Target, a pyrimidine dimer DNA glycosylase/AP lyase: MRLWHKDLIDVLPRQQLLAQWRELCSIYSKEDRHILINFIYDYPPNHFYTYSLLVIDEMRKRGYKISESSYKRFTDYFQNRKFKKINIQTLYNNKMNDRYLYQCYHNLQEKYDCNSIKEFEWALIENKLKEKITVTEK

Starting binder, an 89-residue miniprotein: LPELKKRAANLVLAFIRAGSSPSYRSKLEEAKLLVDRIEAKMEAEAIAAGEKPPDPDYEPDGSVTEAEFEAELEALQAEFVQILKEENQ

Here is the predicted structure of the unmutated complex.
């Protein structure tokens, strides 16, 4: 269980995006504490709220169905407090830095090497990283 | 639908491999979303029929210019819309 880097959400392969939503729903239900996700409890809750919206937004753009029950778990988790969205550049910025991006990229690369990611899905991921590297080098 | 998904996915791949310019980022996103929407439709139909969704092979042989990309994307979008309209009749 992990949170994919914020900059990879719009290029996640279908399987990884659907799994990310299921993992968020598990956190909404239990406040799960796992070594790879415990960092979310170190930030103000509006980071997790904003990240959740990134995943929901991408699923809706792709036409993936979000059940009413799973969406209710999301809203119930946050309904005791109204959270202001934060700017994407500041979203988990100390955790989701360039090193974390490359760790996520290499994890996706292992899946591609094992034939679990389609060629066009991998091409989109590589294109995204190519754009990020170019910006960083400038 | 599986053939349409295959054509759309191959278009995305061919365009990226041809070295798509940053000015086409929005059109590339449209093409990616078309693939995703076709796939979502195929899965919904497979679930309703109690079957596994089909998973066609993807390996384009060649590249595509920006003009060819736009023309084919528009054609694929129109074909998908037509399929949806026929199902609603």
């Amino acid at each position: 269980m992990r949170l994919w880097h914020k900059d990879l959400i719009d290029v996640l392969p279908r399987q990884q995006l659907l799994a990310q939503w299921r993992e968020l729903c598990s956190i909404y239900s239990k406040e799960d504490r796992h070594i790879l996700i415990n960092f979310i409890y170190d930030y103000p809750p509006n980071h997790f709220y904003t990240y959740s919206l990134l995943v929901i937004d991408e699923m809706r753009k792709r036409g993936y169905k979000i059940s009413e029950s799973s969406y209710k778990r999301f809203t119930d988790y946050f309904q005791n407090r109204k959270f202001k969205k934060i700017n994407i550049q500041t979203l988990y910025n100390n955790k989701m830095n360039d090193r974390y991006l490359y760790q996520c990229y290499h994890n996706l690369q292992e899946k591609y090497d094992c034939n679990s990611i389609k060629e066009f899905e991998w091409a989109l991921i590589e294109n995204k990283l190519k754009e990020k590297i170019t910006v960083t080098e400038k | 639908l599986p053939e349409l998904k295959k054509r759309a996915a191959n278009l995305v791949l061919a365009f990226i491999r041809a070295g798509s310019s940053p000015s086409y980022r929005s059109k590339l996103e449209e093409a990616k979303l078309l693939v995703d929407r076709i796939e979502a439709k195929m899965e919904a139909e497979a679930i309703a029929a109690g079957e596994k969704p089909p998973d066609p092979d993807y390996e384009p042989d060649g590249s595509v210019t920006e003009a060819e990309f736009e023309a084919e994307l528009e054609a694929l979008q129109a074909e998908f819309v037509q399929i949806l309209k026929e199902e609603n009749q």

The site is a largely helical face of the target. It spans the stretch from Asp10 to Cys25, the helix, turn and strand from Glu58 into the low 70s, and the helix carrying Phe120 and Leu124. The starting binder has no reliable placement on the target. All structures and binding effects here come from calculation, not from experiment.

## Step 1: position 13

The leucine 13 to histidine variant probably binds less strongly than the starting design, by prediction. The mutation puts a polar ring in place of a hydrophobic side chain in the binder's first helix. Neither version docks reliably, so contacts cannot explain the loss.

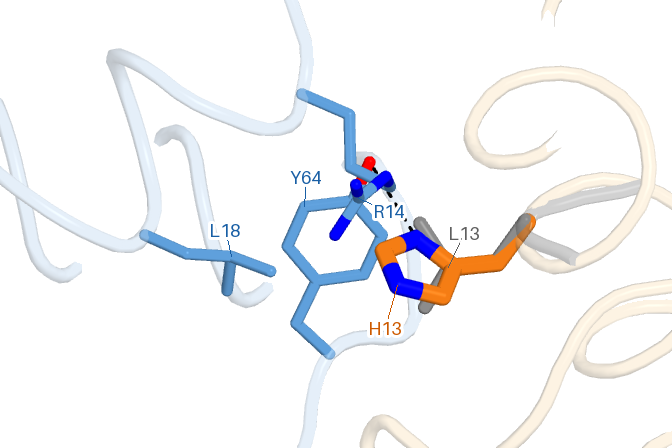
Leucine 13 to histidine near target Arg14, Leu18 and Tyr64, with the old binder overlaid on the new pose, the old side chain gray, the new one orange and target residues blue. In every panel, a dashed line is a polar contact in that particular model; the description keeps to bonds found in a majority of the models.

## Step 2: positions 13 and 17

After leucine 13 to valine and arginine 17 to phenylalanine, the binder shows a predicted loss in affinity. The first helix trades a charge for an aromatic ring and gains a β-branched residue, which helices tend to disfavor. The pose stays uncertain, and the two effects cannot be separated.

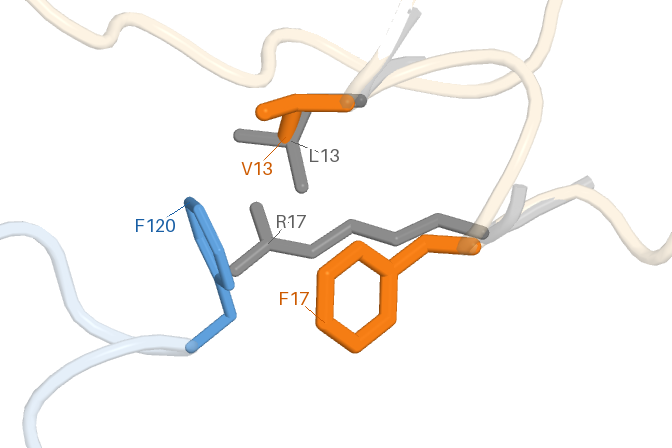
Leucine 13 to valine and arginine 17 to phenylalanine, with target Phe120 and the old binder overlaid on the new pose.

## Step 3: position 20

What serine 20 to proline does, in the model, is reduce binding. Proline restricts the backbone of the loop after the binder's first helix, but no definite interface emerges.

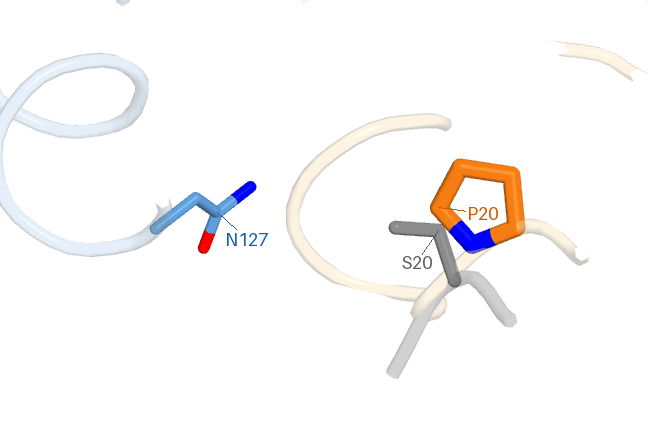
Serine 20 to proline, shown with target Asn127.

## Step 4: position 43

Predicted affinity for the target after glutamate 43 to tryptophan: reduced. A large aromatic replaces an acid in the binder's second helix, with no dependable pose to show why that hurts.

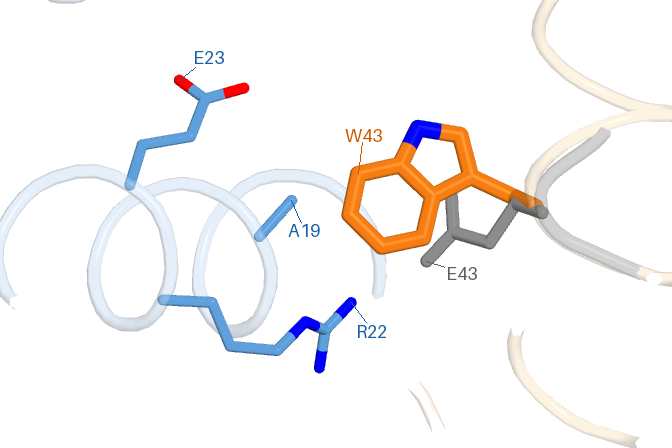
Glutamate 43 to tryptophan near target Ala19, Arg22 and Glu23, with the old binder overlaid on the new pose.

## Step 5: position 39

If glutamate 39 is changed to lysine, binding is expected to go down. This reverses a charge on the second helix, and the binder's placement remains unresolved.

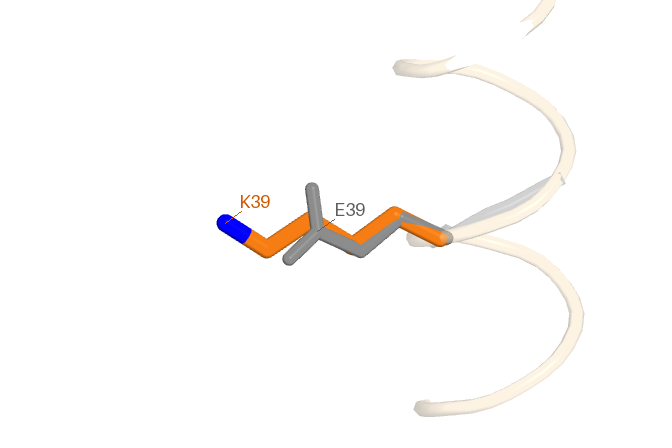
Glutamate 39 to lysine, with the old binder overlaid on the new pose and no target residue near enough to draw.

## Step 6: position 33

Leucine 33 to arginine pushes predicted binding downward. The second helix exchanges a hydrophobic side chain for a long, positive one and still finds no settled site.

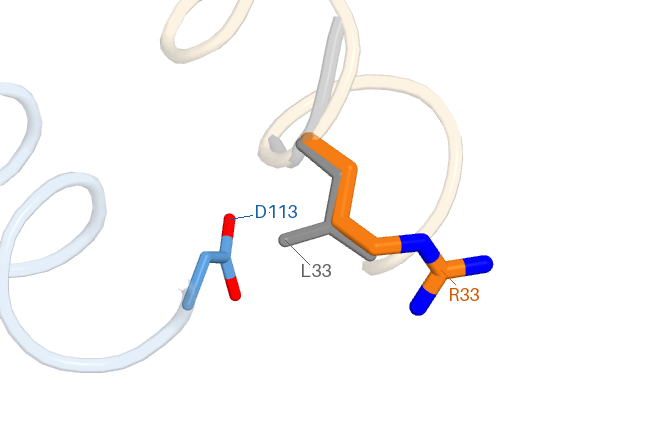
Leucine 33 to arginine near target Asp113, with the old binder overlaid on the new pose.

## Step 7: positions 35 and 36

The variant with valine 35 to leucine and aspartate 36 to glutamate is predicted to bind less strongly. Both mutations lengthen a second-helix side chain while keeping its character. No trustworthy contacts are available to interpret.

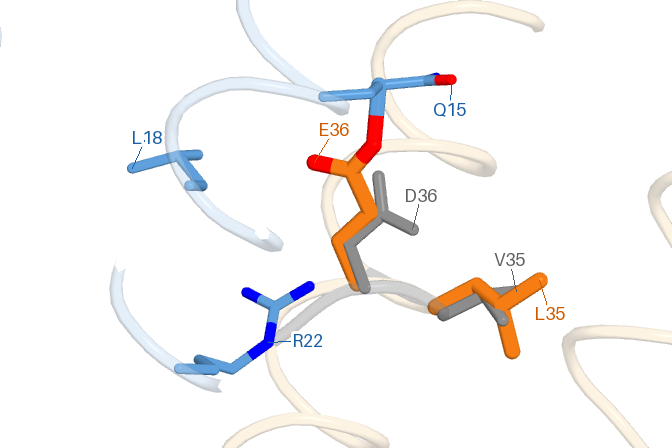
Valine 35 to leucine and aspartate 36 to glutamate near target Gln15, Leu18 and Arg22, with the old binder overlaid on the new pose.

## Step 8: position 32

After lysine 32 to isoleucine, the binder shows a computed loss in affinity. Swapping a charge for hydrophobic surface at this point on the second helix does not anchor it.

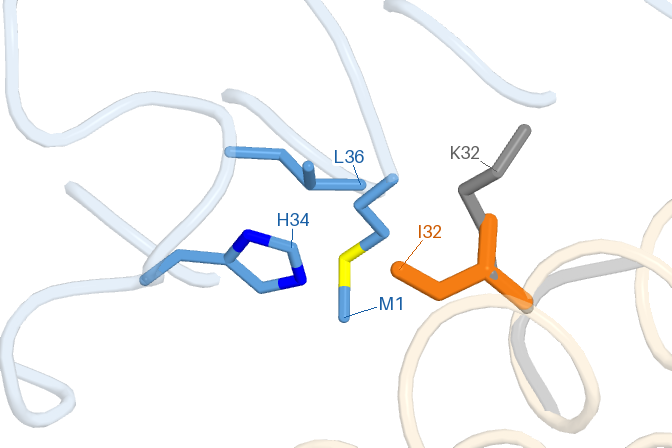
Lysine 32 to isoleucine near target Met1, His34 and Leu36, with the old binder overlaid on the new pose.

## Step 9: position 17

What arginine 17 to lysine does is reduce modelled binding. The first helix keeps its charge, and the uncertain pose offers no explanation. The starting design is still the current lead.

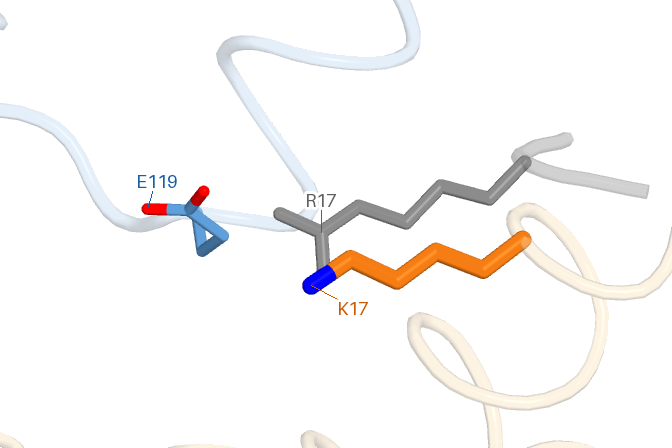
Arginine 17 to lysine, shown with target Glu119.

## Step 10: position 36

Predicted affinity after aspartate 36 to tryptophan: greatly improved. The binder now has a well-defined pose, with Trp36 on its second helix lying against target Val11, Arg62, Phe120 and Leu124.

Three of those partners are hydrophobic, and arginine offers an aliphatic stem and a flat end that suit an aromatic ring. Aspartate would be costly to bury in such a patch, so the indole plausibly supplies a missing anchor. This variant becomes the current lead.

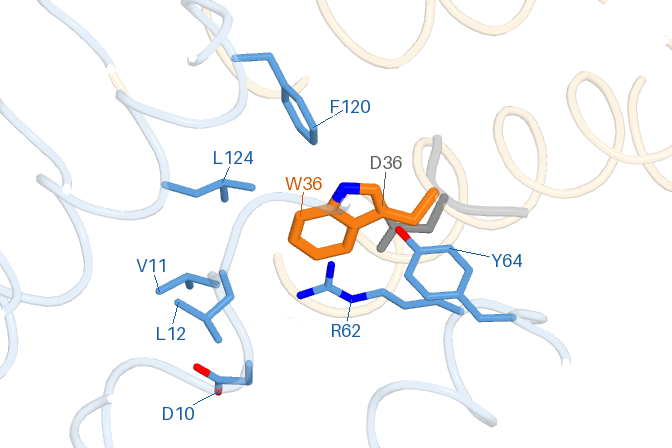
Aspartate 36 to tryptophan among target Val11, Arg62, Phe120 and Leu124.

## Step 11: position 33

If leucine 33 is changed to tyrosine, predicted binding goes down relative to the current lead. Binder Leu33 rests on target Lys61. With tyrosine the binder docks differently: Tyr33 hydrogen-bonds to target Arg62 and the Asp10 backbone, and contacts Arg62, Phe120 and Leu124.

That is much of the patch Trp36 occupies in the lead, so the two aromatics may be competing for it. The mutation is not kept.

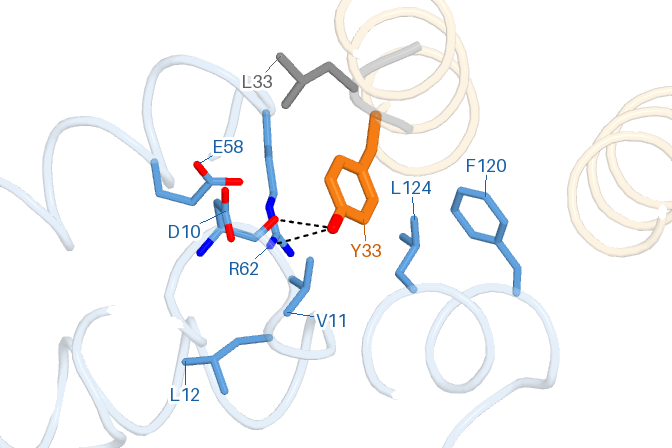
Leucine 33 to tyrosine with target Asp10, Arg62, Phe120 and Leu124.

## Step 12: positions 33 and 56

Together, leucine 33 to tryptophan and proline 56 to serine leave predicted binding about level. Binder Trp33 keeps the contact with target Lys61 and adds packing and a hydrogen bond to Glu58. Loop position 56 makes no lasting contact in either form.

Elsewhere, binder Glu39 gains a salt bridge to target Lys118, and binder Glu29 escapes the like charge of target Glu58. However, binder Lys5 approaches target Lys118, and binder Glu43 stops packing against target Arg14. These changes may cancel, and the lead is unchanged.

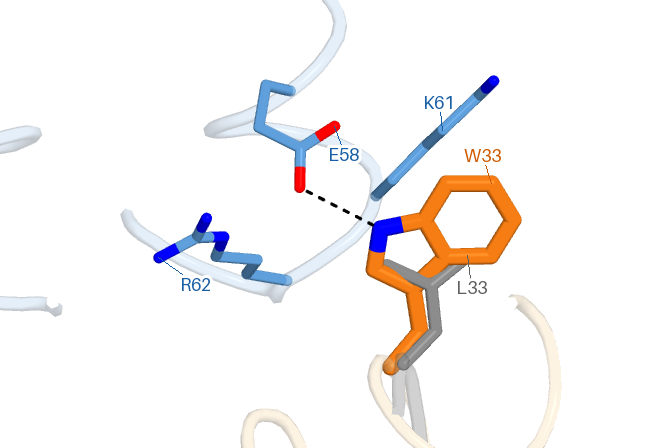
Leucine 33 to tryptophan with target Glu58, Lys61 and Arg62.

## Step 13: positions 33 and 43

The variant with leucine 33 to phenylalanine and glutamate 43 to aspartate is predicted to bind far less strongly. Binder Phe33 spreads over target Glu58, Lys61 and Arg62 but cannot hydrogen-bond through its ring. The shorter Asp43 keeps the salt bridge to target Arg14 while losing the packing against it.

Binder Lys32 also loses its salt bridge to target Asp10, and Trp36 comes off target Val11. A disturbed anchor region could outweigh the wider contact at 33, though neither mutation can be blamed alone. Both are dropped.

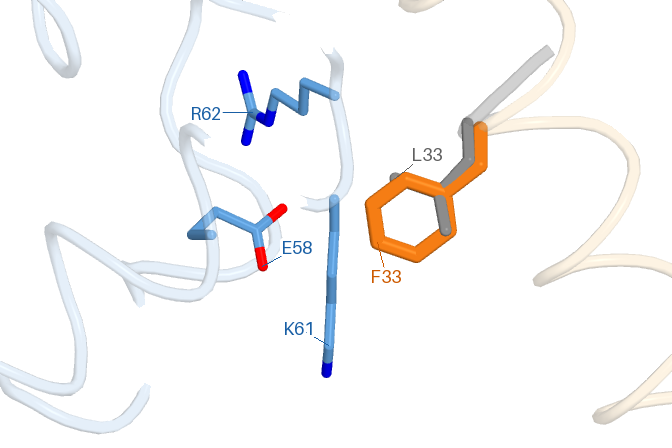
Leucine 33 to phenylalanine with target Glu58, Lys61 and Arg62.

## Step 14: position 57

After aspartate 57 to tryptophan, the binder shows roughly the same predicted affinity as the current lead. Neither side chain holds a persistent target contact from this loop, so the ring apparently has nothing to grip. Asp57 stays.

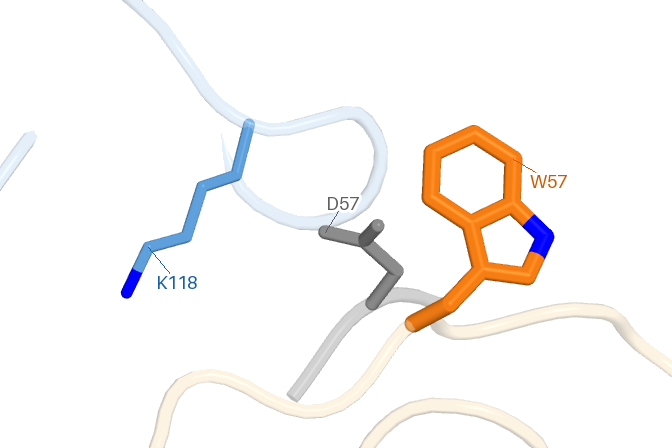
Aspartate 57 to tryptophan, shown with target Lys118.

## Step 15: position 36

What tryptophan 36 to tyrosine does is boost predicted binding. Binder Tyr36 stays against target Arg62 and Phe120, gives up Val11 and Leu124, and adds packing and a hydrogen bond to Glu121. Binder Leu28 now touches target Leu124, binder Val12 leaves target Phe120, and Lys32 switches its salt bridge from target Asp10 to Glu58.

A ring tipped with a hydroxyl may suit this boundary between hydrophobic and charged surface better than the bulkier indole. This variant becomes the current lead.

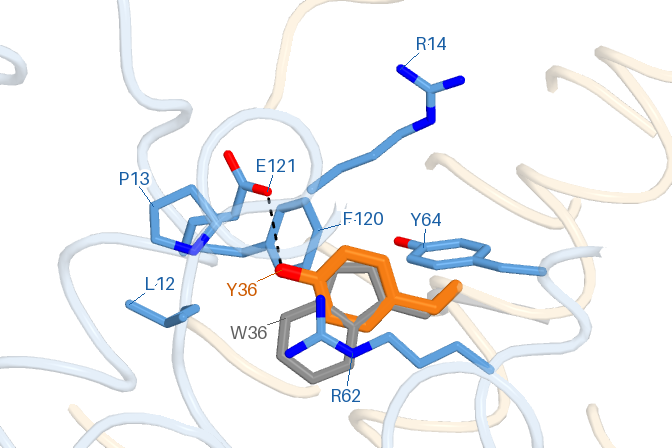
Tryptophan 36 to tyrosine with target Arg62, Phe120 and Glu121.

## Step 16: position 55

Predicted affinity after aspartate 55 to serine: reduced. Asp55, in a binder loop, forms a salt bridge with target Lys118, whereas the neutral serine keeps no regular contact. Losing that charge pair is the likely cost, and Asp55 is retained.

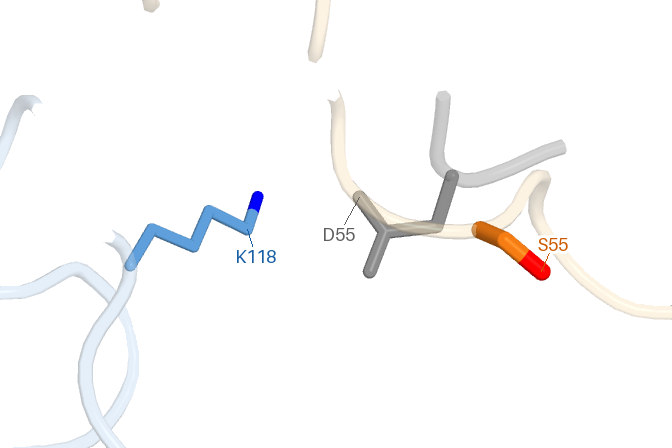
Aspartate 55 to serine, shown with target Lys118.

## Step 17: positions 16 and 43

If isoleucine 16 is changed to lysine and glutamate 43 to arginine, binding is expected to fall steeply. The binder no longer docks reliably. In the lead, Ile16 on the first helix sits against target Ala123, Leu124 and Asn127, while Glu43 pairs with target Arg14.

Lysine would bring a charge into a mostly nonpolar contact, and arginine would turn attraction into repulsion. Either could account for the loss, and neither is kept.

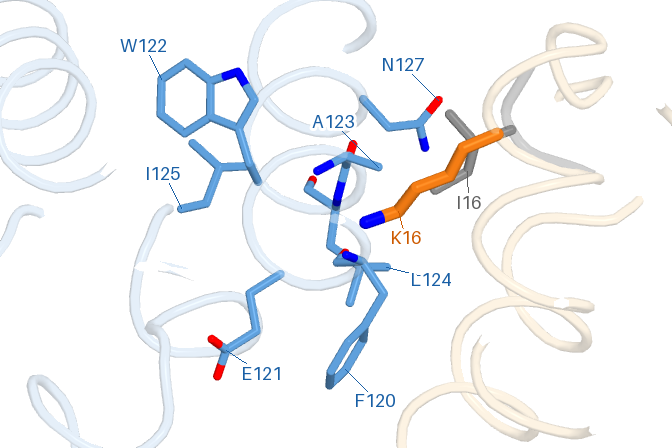
Isoleucine 16 to lysine near target Ala123, Leu124 and Asn127, with the variant overlaid on the earlier design's pose.

## Step 18: position 40

Alanine 40 to threonine moves predicted binding essentially nowhere. Ala40, on the binder's second helix, only grazes target Arg62, Gly63 and Tyr64. Threonine hydrogen-bonds to the Arg62 backbone and rests on Gly63, but binder Leu33 loses its contact with Arg62. The exchange looks even, and Ala40 stays.

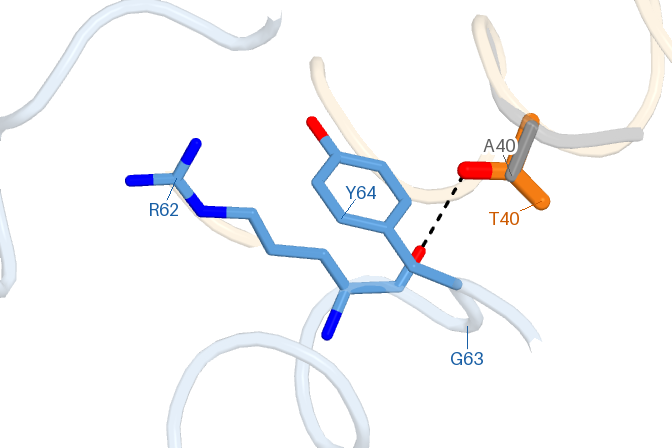
Alanine 40 to threonine with target Arg62, Gly63 and Tyr64.

## Step 19: positions 24 and 33

The variant with tyrosine 24 to leucine and leucine 33 to tyrosine is predicted to bind much more strongly. Position 24, in the second helix, has no sustained target contact before or after. Binder Leu33 touches target Lys61 and Arg62; Tyr33 keeps both, extends to Glu58, and hydrogen-bonds to Glu58 and Lys61.

The pose shifts. Binder Lys32 returns to target Asp10, and Leu28 leaves target Leu124. Binder Glu29 moves away from target Glu58, while binder Glu39 settles against target Arg14, though near the like charge of Glu121.

Tyrosine's ring and hydroxyl seem suited to these long, charged side chains. Yet the same mutation lowers predicted binding in step 11, with Trp36 and Tyr24 present. Its value apparently depends on context, and the gain cannot be assigned to either mutation alone. Both are carried forward.

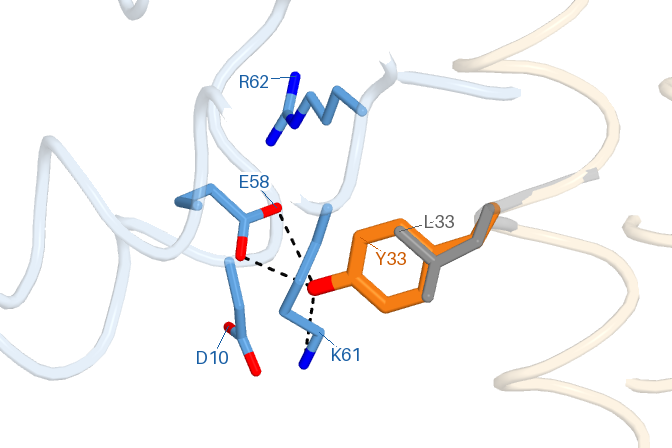
Leucine 33 to tyrosine with target Asp10, Glu58, Lys61 and Arg62.

## The resulting design

The step 19 variant is the best overall. It differs from the start by Leu24, Tyr33 and Tyr36, has a confidently modelled interface, and is predicted to bind far better.

Final binder: LPELKKRAANLVLAFIRAGSSPSLRSKLEEAKYLVYRIEAKMEAEAIAAGEKPPDPDYEPDGSVTEAEFEAELEALQAEFVQILKEENQ

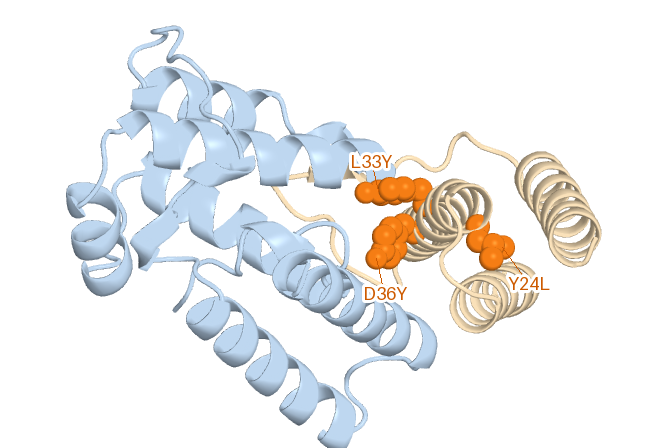
The whole final complex, with the target pale blue, the binder pale orange and side chains that differ from the start as orange spheres.

## What this target wants

The predictions favor an aromatic at binder position 36, against target Arg62, with tyrosine ahead of tryptophan and both far ahead of aspartate. They favor tyrosine at 33, facing target Glu58, Lys61 and Arg62, when it accompanies Tyr36 and Leu24.

Nonpolar side chains at binder positions 9, 12, 13, 16 and 35 cover the target helix around Phe120 and Leu124. Complementary charges surround this core: binder Lys32 meets target Asp10, Glu43 meets target Arg14, and Asp55 ends up at target Arg22.

In the final pose, binder residues 56 to 61 also make backbone hydrogen bonds along the target's Gly63 to Ser67 stretch. Binder Asp57 pairs with target Arg73, and binder Tyr58 nestles against target Leu18, Trp21, Met59 and Tyr64. No mutation tests these contacts in that pose.

The predictions argue against removing the acid at 55 and against pairing Tyr33 with Trp36. They also discourage a charge at 16 and shortening or reversing the acid at 43, although those mutations are tried only in combinations. Extra bulk or hydrogen bonds bring little predicted benefit where the side chain misses the target or existing contacts are lost in exchange.